Side-chain swaps in a nanobody against a Bacilli recombinase family protein

A surface that mixes acidic and basic side chains with few hydrophobic ones poses a chemical problem, because a binder must repay the cost of stripping water from every polar group it buries. The site considered here, on a recombinase family protein from Bacilli, was such a surface, formed mostly by loops and helices. All structures and effects on binding were computed, not measured.

Target: MIIAYARVSSTDQNVERQIEALKKHGAEKIFVEKKSGVSAIHREEFNHALSFVREGDFFMVEAIDRLGRNYGEVIQTVHTLKEKQVGLMVTSVPLLSEPIGDPL

Starting nanobody: EVQLLESGGGLVQPGGSLRLSCAASGRTSSITDMAWFRQAPGKERELVSEILIFGTTYYADSVKGRFTISRDNSKNTLYLQMNSLKPEDTAVYYCNAEYDDDEISRDYWGQGTLVTVSS

Predicted starting complex, target first:
């Protein structure tokens, strides 16, 4: 199952466009985190998405920046996905934009 | 705490250029995404451009090809180069920075800088 995580601006036009782009890349379930102007629980929808994915699933994001705030957090997220046997898709990176990684 | 200070606004003729700056100070190591918003009289505040921590950028369709966002992490400064300005670009421009230090996640706003495009 292809599960996507998106963080979108508050404009409704951007939300619809980004959701449609993720669906076009094969997303079947999309967790959406809207940017707000106030303090909030840190990445609540991101953590829900990570908890939802299971072995054989793919976790999809548009950019590496969605996986963490720095390289250490990105590596930790990738490690978590690897331990769960969940594939990663990053639609802004051509080699990572397919459900199955490049067999090279 | 983070403070954001915008500069570079002013009056410019149509077709002209301006460069906005936003200097961040305080606990800047926990800043992640940065963005420019604008608000014209009688309109909602809208996203103009965003730059993510690893350099991915976004532009609103109305400014794409004319505006360029960039950031200098060594100076904790966000820039917006605005070219081919139109009267429709007249607005107060706000710097926005997302902050996340494991205890709190919030954003910060500058006070804004006025850009007027008028002949």
């Amino acid at each position: 199952m292809i599960i996507a995580y998106a963080r979108v601006s508050s404009t409704d036009q951007n939300v619809e466009r980004q959701i449609e782009a993720l669906k076009k890349h094969g997303a079947e379930k999309i967790f959406v985190e809207k940017k707000s102007g106030v303090s909030a629980i840190h990445r609540e929808e991101f953590n829900h998405a990570l908890s939802f994915v299971r072995e054989g699933d793919f976790f999809m994001v548009e950019a590496i920046d969605r996986l963490g705030r720095n390289y250490g957090e990105v590596i930790q997220t990738v490690h978590t996905l690897k331990e769960k046997q969940v594939g990663l898709m990053v639609t802004s990176v051509p080699l990572l934009s397919e459900p199955i990684g490049d067999p090279l | 705490e983070v403070q954001l200070l915008e500069s570079g606004g002013g009056l410019v003729q149509p077709g002209g250029s301006l460069r906005l700056s936003c200097a961040a100070s305080g606990r800047t190591s926990s800043i992640t995404d940065m963005a420019w918003f604008r608000q014209a009289p009688g309109k909602e505040r809208e996203l103009v451009s965003e730059i993510l921590i690893f350099g991915t950028t976004y532009y609103a369709d109305s400014v794409k090809g004319r505006f360029t966002i960039s950031r200098d992490n060594s100076k904790n400064t966000l820039y917006l180069q605005m070219n081919s300005l139109k009267p429709e670009d007249t607005a107060v421009y706000y710097c926005n920075a997302e902050y996340d230090d494991d205890e709190i996640s919030r954003d910060y706003w500058g006070q804004g800088t006025l850009v007027t495009v008028s002949s």

Residues are numbered sequentially along each chain, not by an antibody scheme. Swaps were always in the nanobody, and each candidate was built on and compared with the current lead, initially the starting design.

(1) Asp100→Gly/Asp102→Trp removed two acids from CDR3. Neither had assignable contacts, since the starting design had no reliable docking position. The pair was predicted to impair binding and was dropped. Its placement was also uncertain, so contacts offered no explanation.

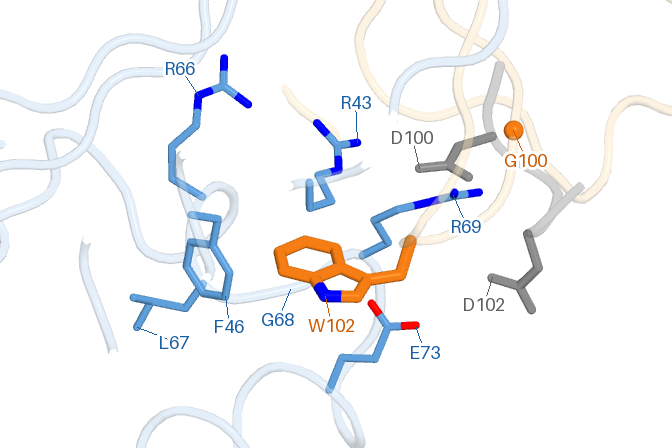
Asp100→Gly/Asp102→Trp near target Arg43, Arg66, Arg69 and Glu73, with the old binder laid onto the new pose, old side chains gray, new ones orange and target residues blue. Dashes in these pictures mark polar contacts in a single prediction; the discussion ignores those that don't recur across predictions.

(2) Ile53→Asp/Phe54→His made two hydrophobic CDR2 residues polar, again with no known partners. Predicted binding was essentially unchanged, no credible complex emerged, and the starting design was kept.

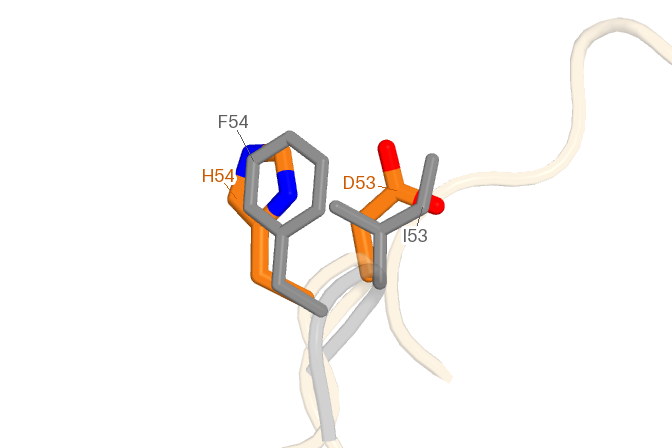
Ile53→Asp/Phe54→His, with the old binder laid onto the new pose and no target residue close enough to draw.

(3) Tyr58→Ile/Ser105→Arg altered one residue each in CDR2 and CDR3, neither with defined contacts. By the model, this candidate was about as likely to bind as the current lead. It too lacked a settled position and was set aside.

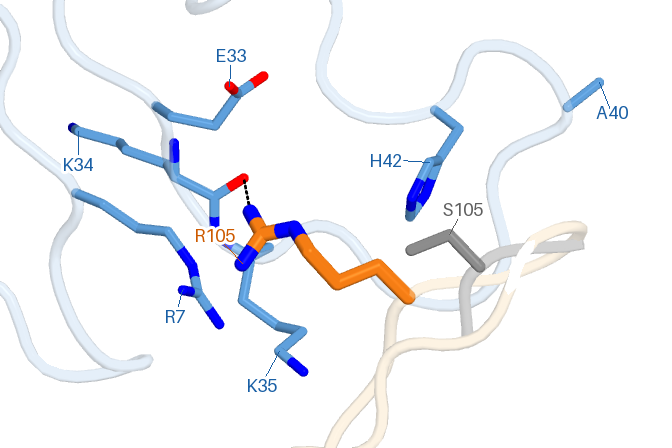
Ser105→Arg with target Arg7, Lys34, Lys35 and His42.

(4) Ile53→Val/Asp100→Gln shortened a CDR2 side chain and neutralized a CDR3 acid, both still without established partners. The combination was predicted to improve binding and became the current lead. A defined interface appeared: Val53 lay against target Asp65 and hydrogen-bonded to it through the backbone, while Gln100 rested on target His42 and made a backbone hydrogen bond to target Arg69. Either swap could have been responsible.

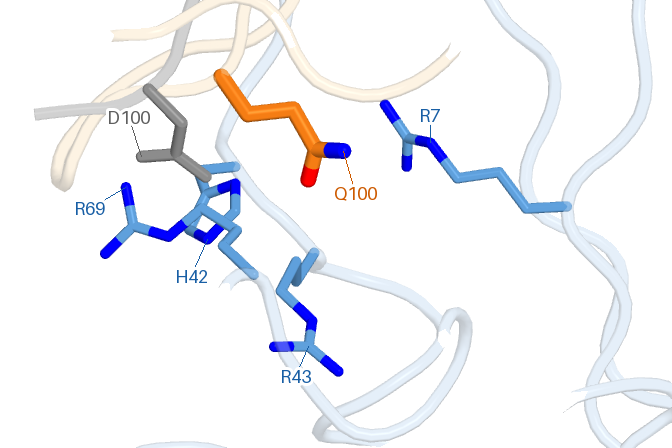
Asp100→Gln with target Arg7, His42, Arg43 and Arg69.

(5) Val53→Phe/Phe54→Gly moved the aromatic ring one place along CDR2. Val53 had touched target Asp65, Phe54 had covered target Ile64, Asp65, Asn70 and Val74, and both backbones had bonded to Asp65. The candidate was far less likely to bind, by the model, and could no longer be placed reliably. Crowding at 53 or lost hydrophobic cover at 54 may have been the cause.

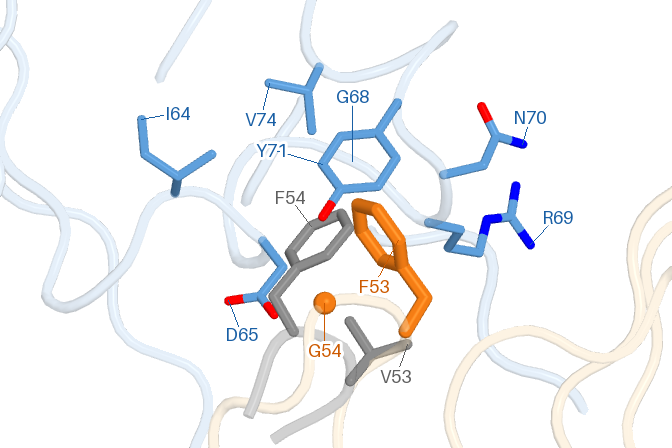
Val53→Phe/Phe54→Gly with target Ile64, Asp65, Asn70 and Val74.

(6) Asp107→Thr changed a CDR3 residue that lay against target Lys35 and Ser36, with a main-chain hydrogen bond to the latter. This swap was predicted to improve binding greatly and was carried forward. Thr107 kept those contacts and added a hydrogen bond to the Ser36 backbone. Elsewhere, the backbone of nanobody Gly55 gained a bond to target Asp65, and nanobody Ile104 left target Ala40. A neutral hydroxyl probably suited the loop's exposed backbone better than a carboxylate, which is costly to dehydrate.

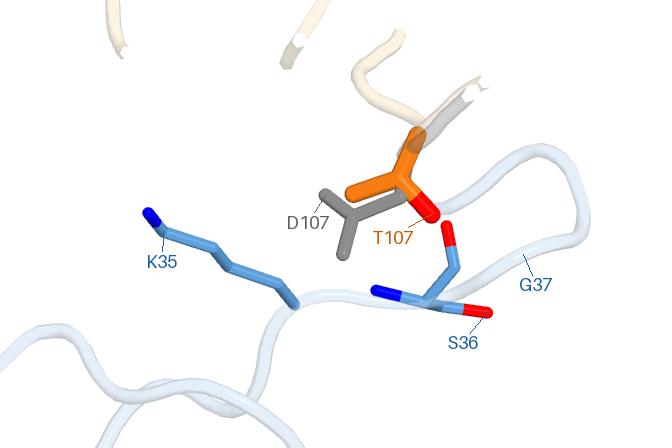
Asp107→Thr with target Lys35, Ser36 and Gly37.

(7) Ile104→Gln/Arg106→Thr followed in CDR3. Ile104 had leaned on target Ser39, while Arg106 had lain across target Gly37 and Val38, bonding to the Gly37 backbone. The model rated the candidate less likely to bind, and it was not kept. Gln104 hydrogen-bonded to Ser39 and Thr106 retained the Gly37 bond, but both positions lost their packing, which plausibly mattered more.

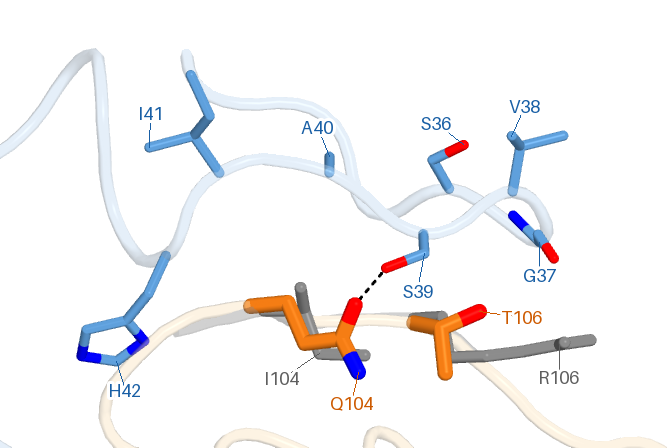
Ile104→Gln/Arg106→Thr with target Gly37, Val38 and Ser39.

(8) Glu50→Trp/Phe54→Leu replaced the CDR2 acid paired with target Lys35 and the ring covering target Ile64, Asp65, Asn70 and Val74. Binding was predicted to be severely impaired, and no dependable complex remained. Trading a salt bridge for a bulky indole was a likely cause, although this candidate alone could not separate the swaps.

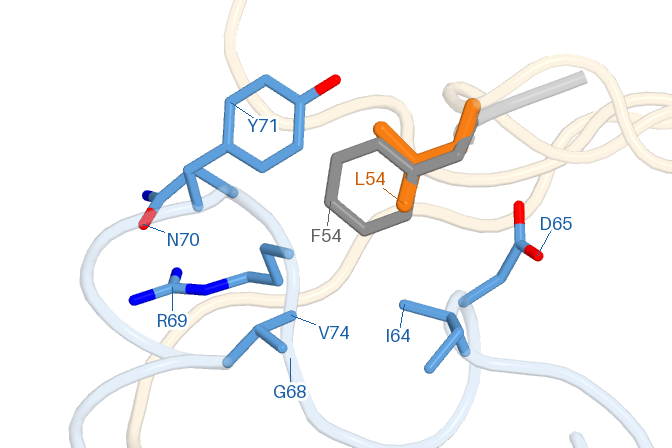
Phe54→Leu, laid onto the earlier design's pose, with target Ile64, Asp65, Asn70 and Val74.

(9) Arg106→Gln/Thr107→Phe changed the two residues that held the target loop from Lys35 to Val38 through packing and hydrogen bonds. The result was much less likely to bind, by the model, and its position became uncertain. Phenylalanine lacks threonine's hydroxyl and may have crowded the loop, though losing the arginine could also have contributed.

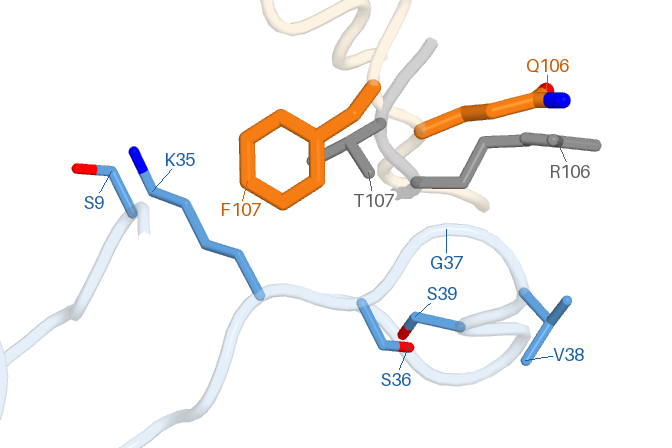
Arg106→Gln/Thr107→Phe with target Lys35, Ser36, Gly37 and Val38.

(10) Ser105→Tyr enlarged a CDR3 residue whose main chain hydrogen-bonded to that of target Ala40. It was predicted to impair binding sharply, leaving no trustworthy placement. Such pairing requires close approach of the chains, which a large ring may have prevented.

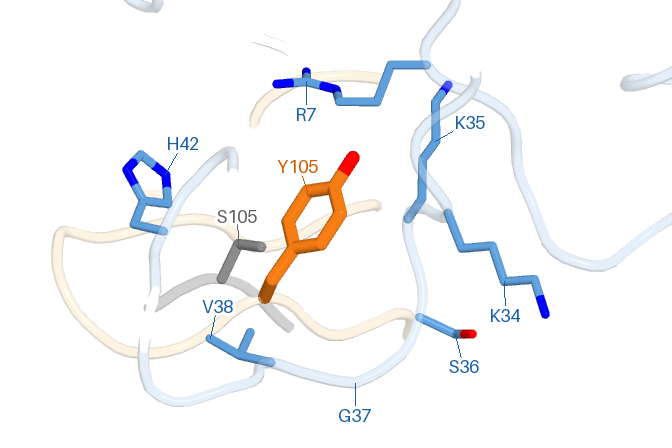
Ser105→Tyr with target Arg7, Lys35, Val38 and His42.

(11) Ser105→His put a smaller, more polar ring at the same backbone contact with target Ala40. The model again found binding far less likely and gave no clear docking position. Two different rings failing here suggested a limit on size.

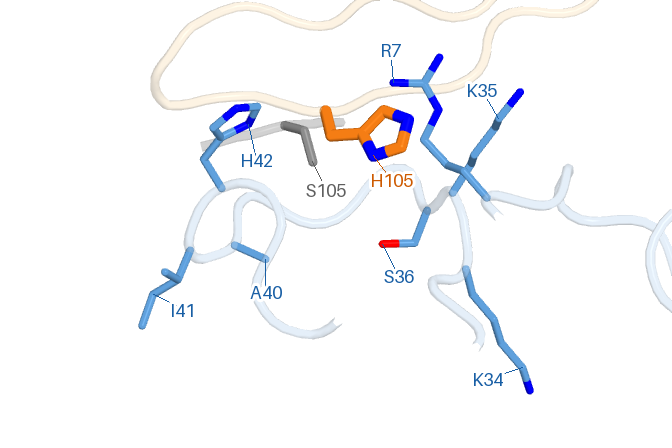
Ser105→His with target Arg7, Lys35, Ala40 and His42.

(12) Phe54→Leu was made alone, at the ring resting on target Ile64, Asp65, Asn70 and Val74. Predicted binding hardly changed, and the current lead stayed. Leu54 kept the backbone bond to Asp65 and packed on Asp65 and Asn70, while nanobody Val53 and Gln100 lost backbone bonds to target Asp65 and Arg69, respectively. An aromatic ring thus seemed dispensable, pointing to Glu50→Trp as the main liability in candidate 8.

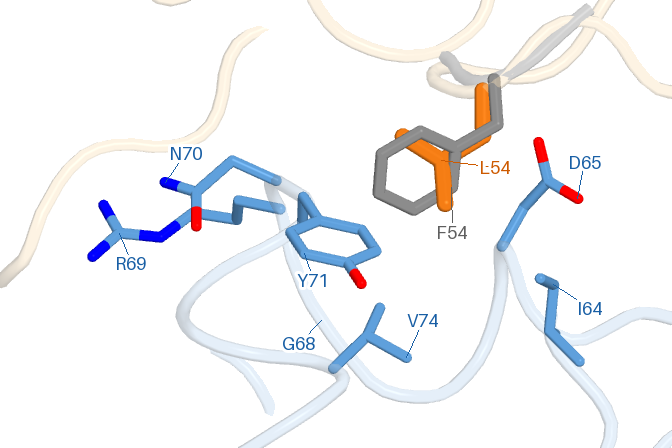
Phe54→Leu with target Ile64, Asp65, Asn70 and Val74.

(13) Leu52→Tyr/Phe54→Leu combined that swap with one at Leu52, which had touched target Asp65 and Arg66. This candidate was more likely to bind, by the model, and became the current lead. Tyr52 kept both contacts, extended over target Glu62 and Ala63, and hydrogen-bonded to Glu62. Leu54 packed on target Ile64, Asp65, Asn70 and Tyr71. Nanobody Asp102 moved away from the like charge of target Glu73, although the Val53 backbone bond and Arg106's contact with target Val38 were lost. Since Leu54 alone had been neutral, the gain probably came from tyrosine's broader ring and its hydroxyl.

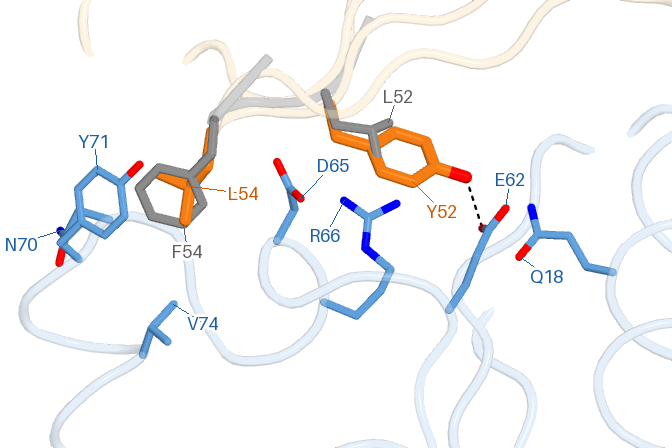
Leu52→Tyr/Phe54→Leu with target Glu62, Asp65, Arg66, Asn70 and Tyr71.

(14) Thr56→His replaced a CDR2 residue that touched target Ala63 and hydrogen-bonded to target Asp65. The swap was predicted to improve binding and was retained. His56 stayed against Ala63 but bonded to target Glu62 instead. The longer imidazole may have reached a better-placed acid, giving Glu62 a second partner alongside nanobody Tyr52.

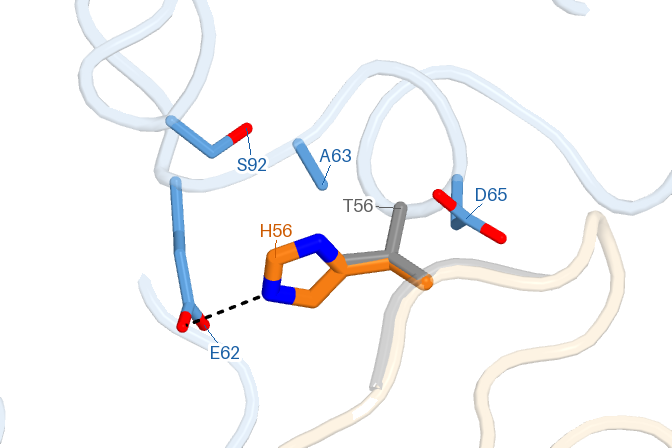
Thr56→His with target Glu62, Ala63 and Asp65.

(15) Leu54→Tyr returned a ring to the position contacting target Ile64, Asp65, Asn70 and Tyr71. The model made this candidate far less likely to bind. Tyr54 hydrogen-bonded to the Tyr71 backbone but no longer packed on that residue. Nanobody Val53 regained its bond to Asp65 yet left target Arg69, and nanobody Gly55 and Gln100 lost their backbone bonds to Asp65 and Arg69, respectively. Phenylalanine had been tolerated in earlier leads, so accommodating the extra hydroxyl perhaps displaced the loop.

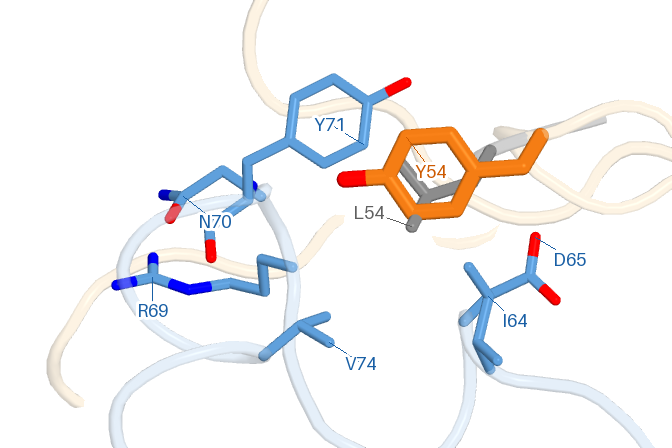
Leu54→Tyr with target Ile64, Asp65, Asn70 and Tyr71.

(16) Tyr52→Glu/Val53→Arg put charges where Tyr52 had spanned target Glu62, Ala63, Asp65 and Arg66, and Val53 had touched target Asp65 and Arg69. A large impairment of binding was predicted, with no reliable complex. Glu52 may have been repelled by the target's acids, or Arg53 by Arg69.

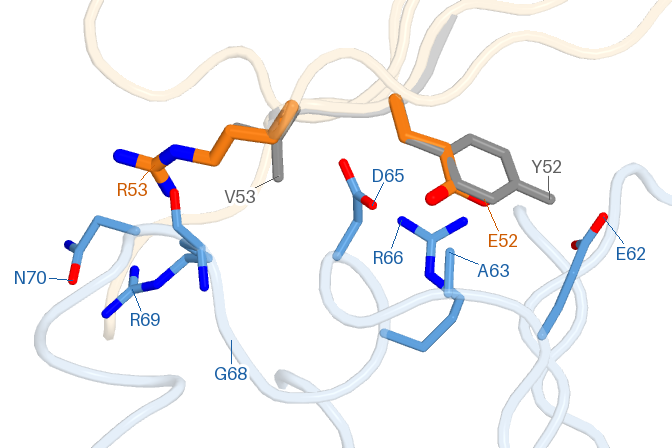
Tyr52→Glu/Val53→Arg, laid onto the earlier design's pose, with target Glu62, Asp65, Arg66 and Arg69.

(17) Ile104→Gln, this time alone, changed the residue resting on target Ser39. It was predicted to impair binding and was not kept. As in candidate 7, a hydrogen bond to Ser39 replaced the packing. An exposed bond competes with water and was apparently worth less than the nonpolar contact.

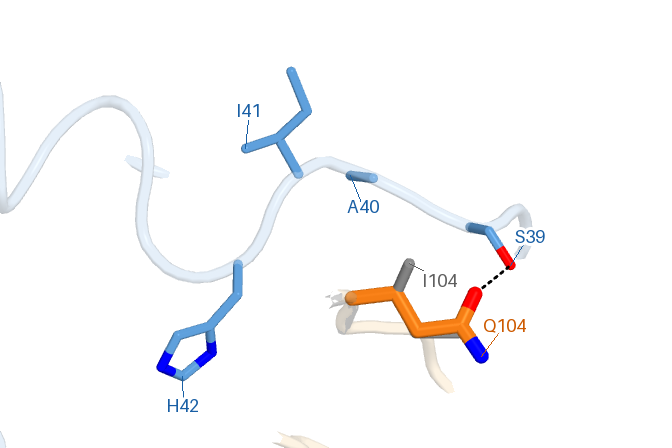
Ile104→Gln with target Ser39, Ala40, Ile41 and His42.

(18) Glu98→Met removed a CDR3 acid that packed on target Arg7 and Lys35 and formed a salt bridge with Arg7. Binding became much less likely, by the model. Met98 preserved the packing but not the bridge. Nanobody Gln100 and Ser105 gained contacts, while nanobody Thr32, Asp33 and Phe37 lost packing on target Arg69, Lys35 and Ser9, respectively. Similar bulk was evidently insufficient, probably because this basic patch needed a countercharge.

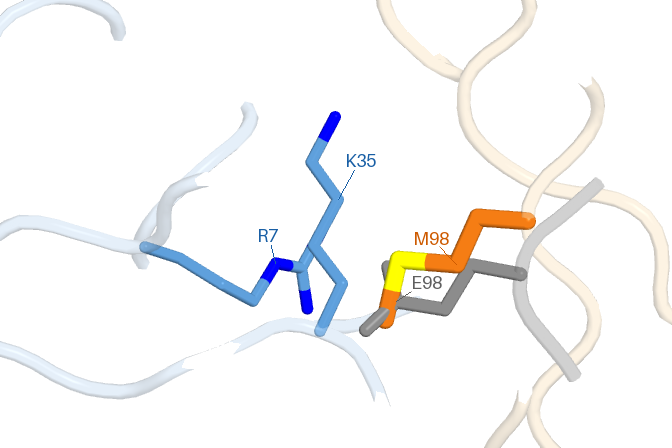
Glu98→Met with target Arg7 and Lys35.

The best design overall was candidate 14, carrying Leu52→Tyr/Ile53→Val/Phe54→Leu/Thr56→His/Asp100→Gln/Asp107→Thr. It was far more likely to bind than the starting design, by the model, and its interface was predicted with confidence.

Final nanobody: EVQLLESGGGLVQPGGSLRLSCAASGRTSSITDMAWFRQAPGKERELVSEIYVLGHTYYADSVKGRFTISRDNSKNTLYLQMNSLKPEDTAVYYCNAEYQDDEISRTYWGQGTLVTVSS

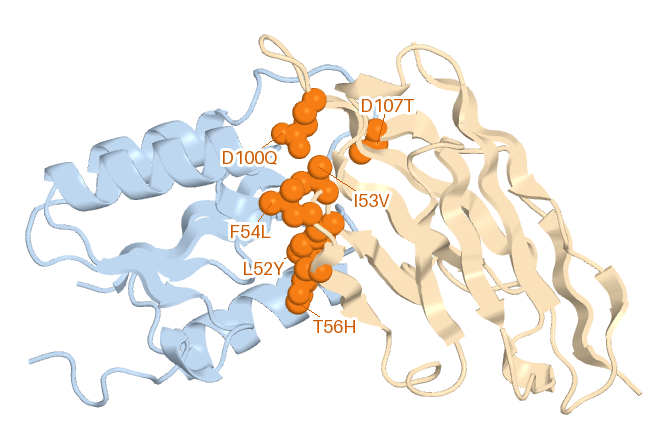
The whole final complex, with the target pale blue, the nanobody pale orange and side chains that differ from the start as orange spheres.

The predictions favored matching each part of the site separately. Target Arg7 and Lys35 called for nanobody acids: Glu98 bridged to Arg7, and Glu50 and Asp33 to Lys35, with Asp33 also reaching target Arg66. Target Glu62 suited the hydrogen-bond donors Tyr52 and His56. Around target Asp65, the model preferred a compact Val53 and a nonpolar leucine or phenylalanine at 54, with the CDR2 backbone supplying hydrogen bonds.

The target loop from Lys35 to His42 was held largely through its backbone. Here the predictions favored a small Ser105, a neutral hydroxyl at Thr107 and nonpolar packing from Ile104, with Gln100 lying between target His42 and Arg69. They disfavored rings at 105, tyrosine at 54, glutamine at 104 and loss of the acid at 98. On the weaker evidence of paired swaps, they also argued against bulky aromatics at 50, 53 and 107, and against charges at 52 and 53.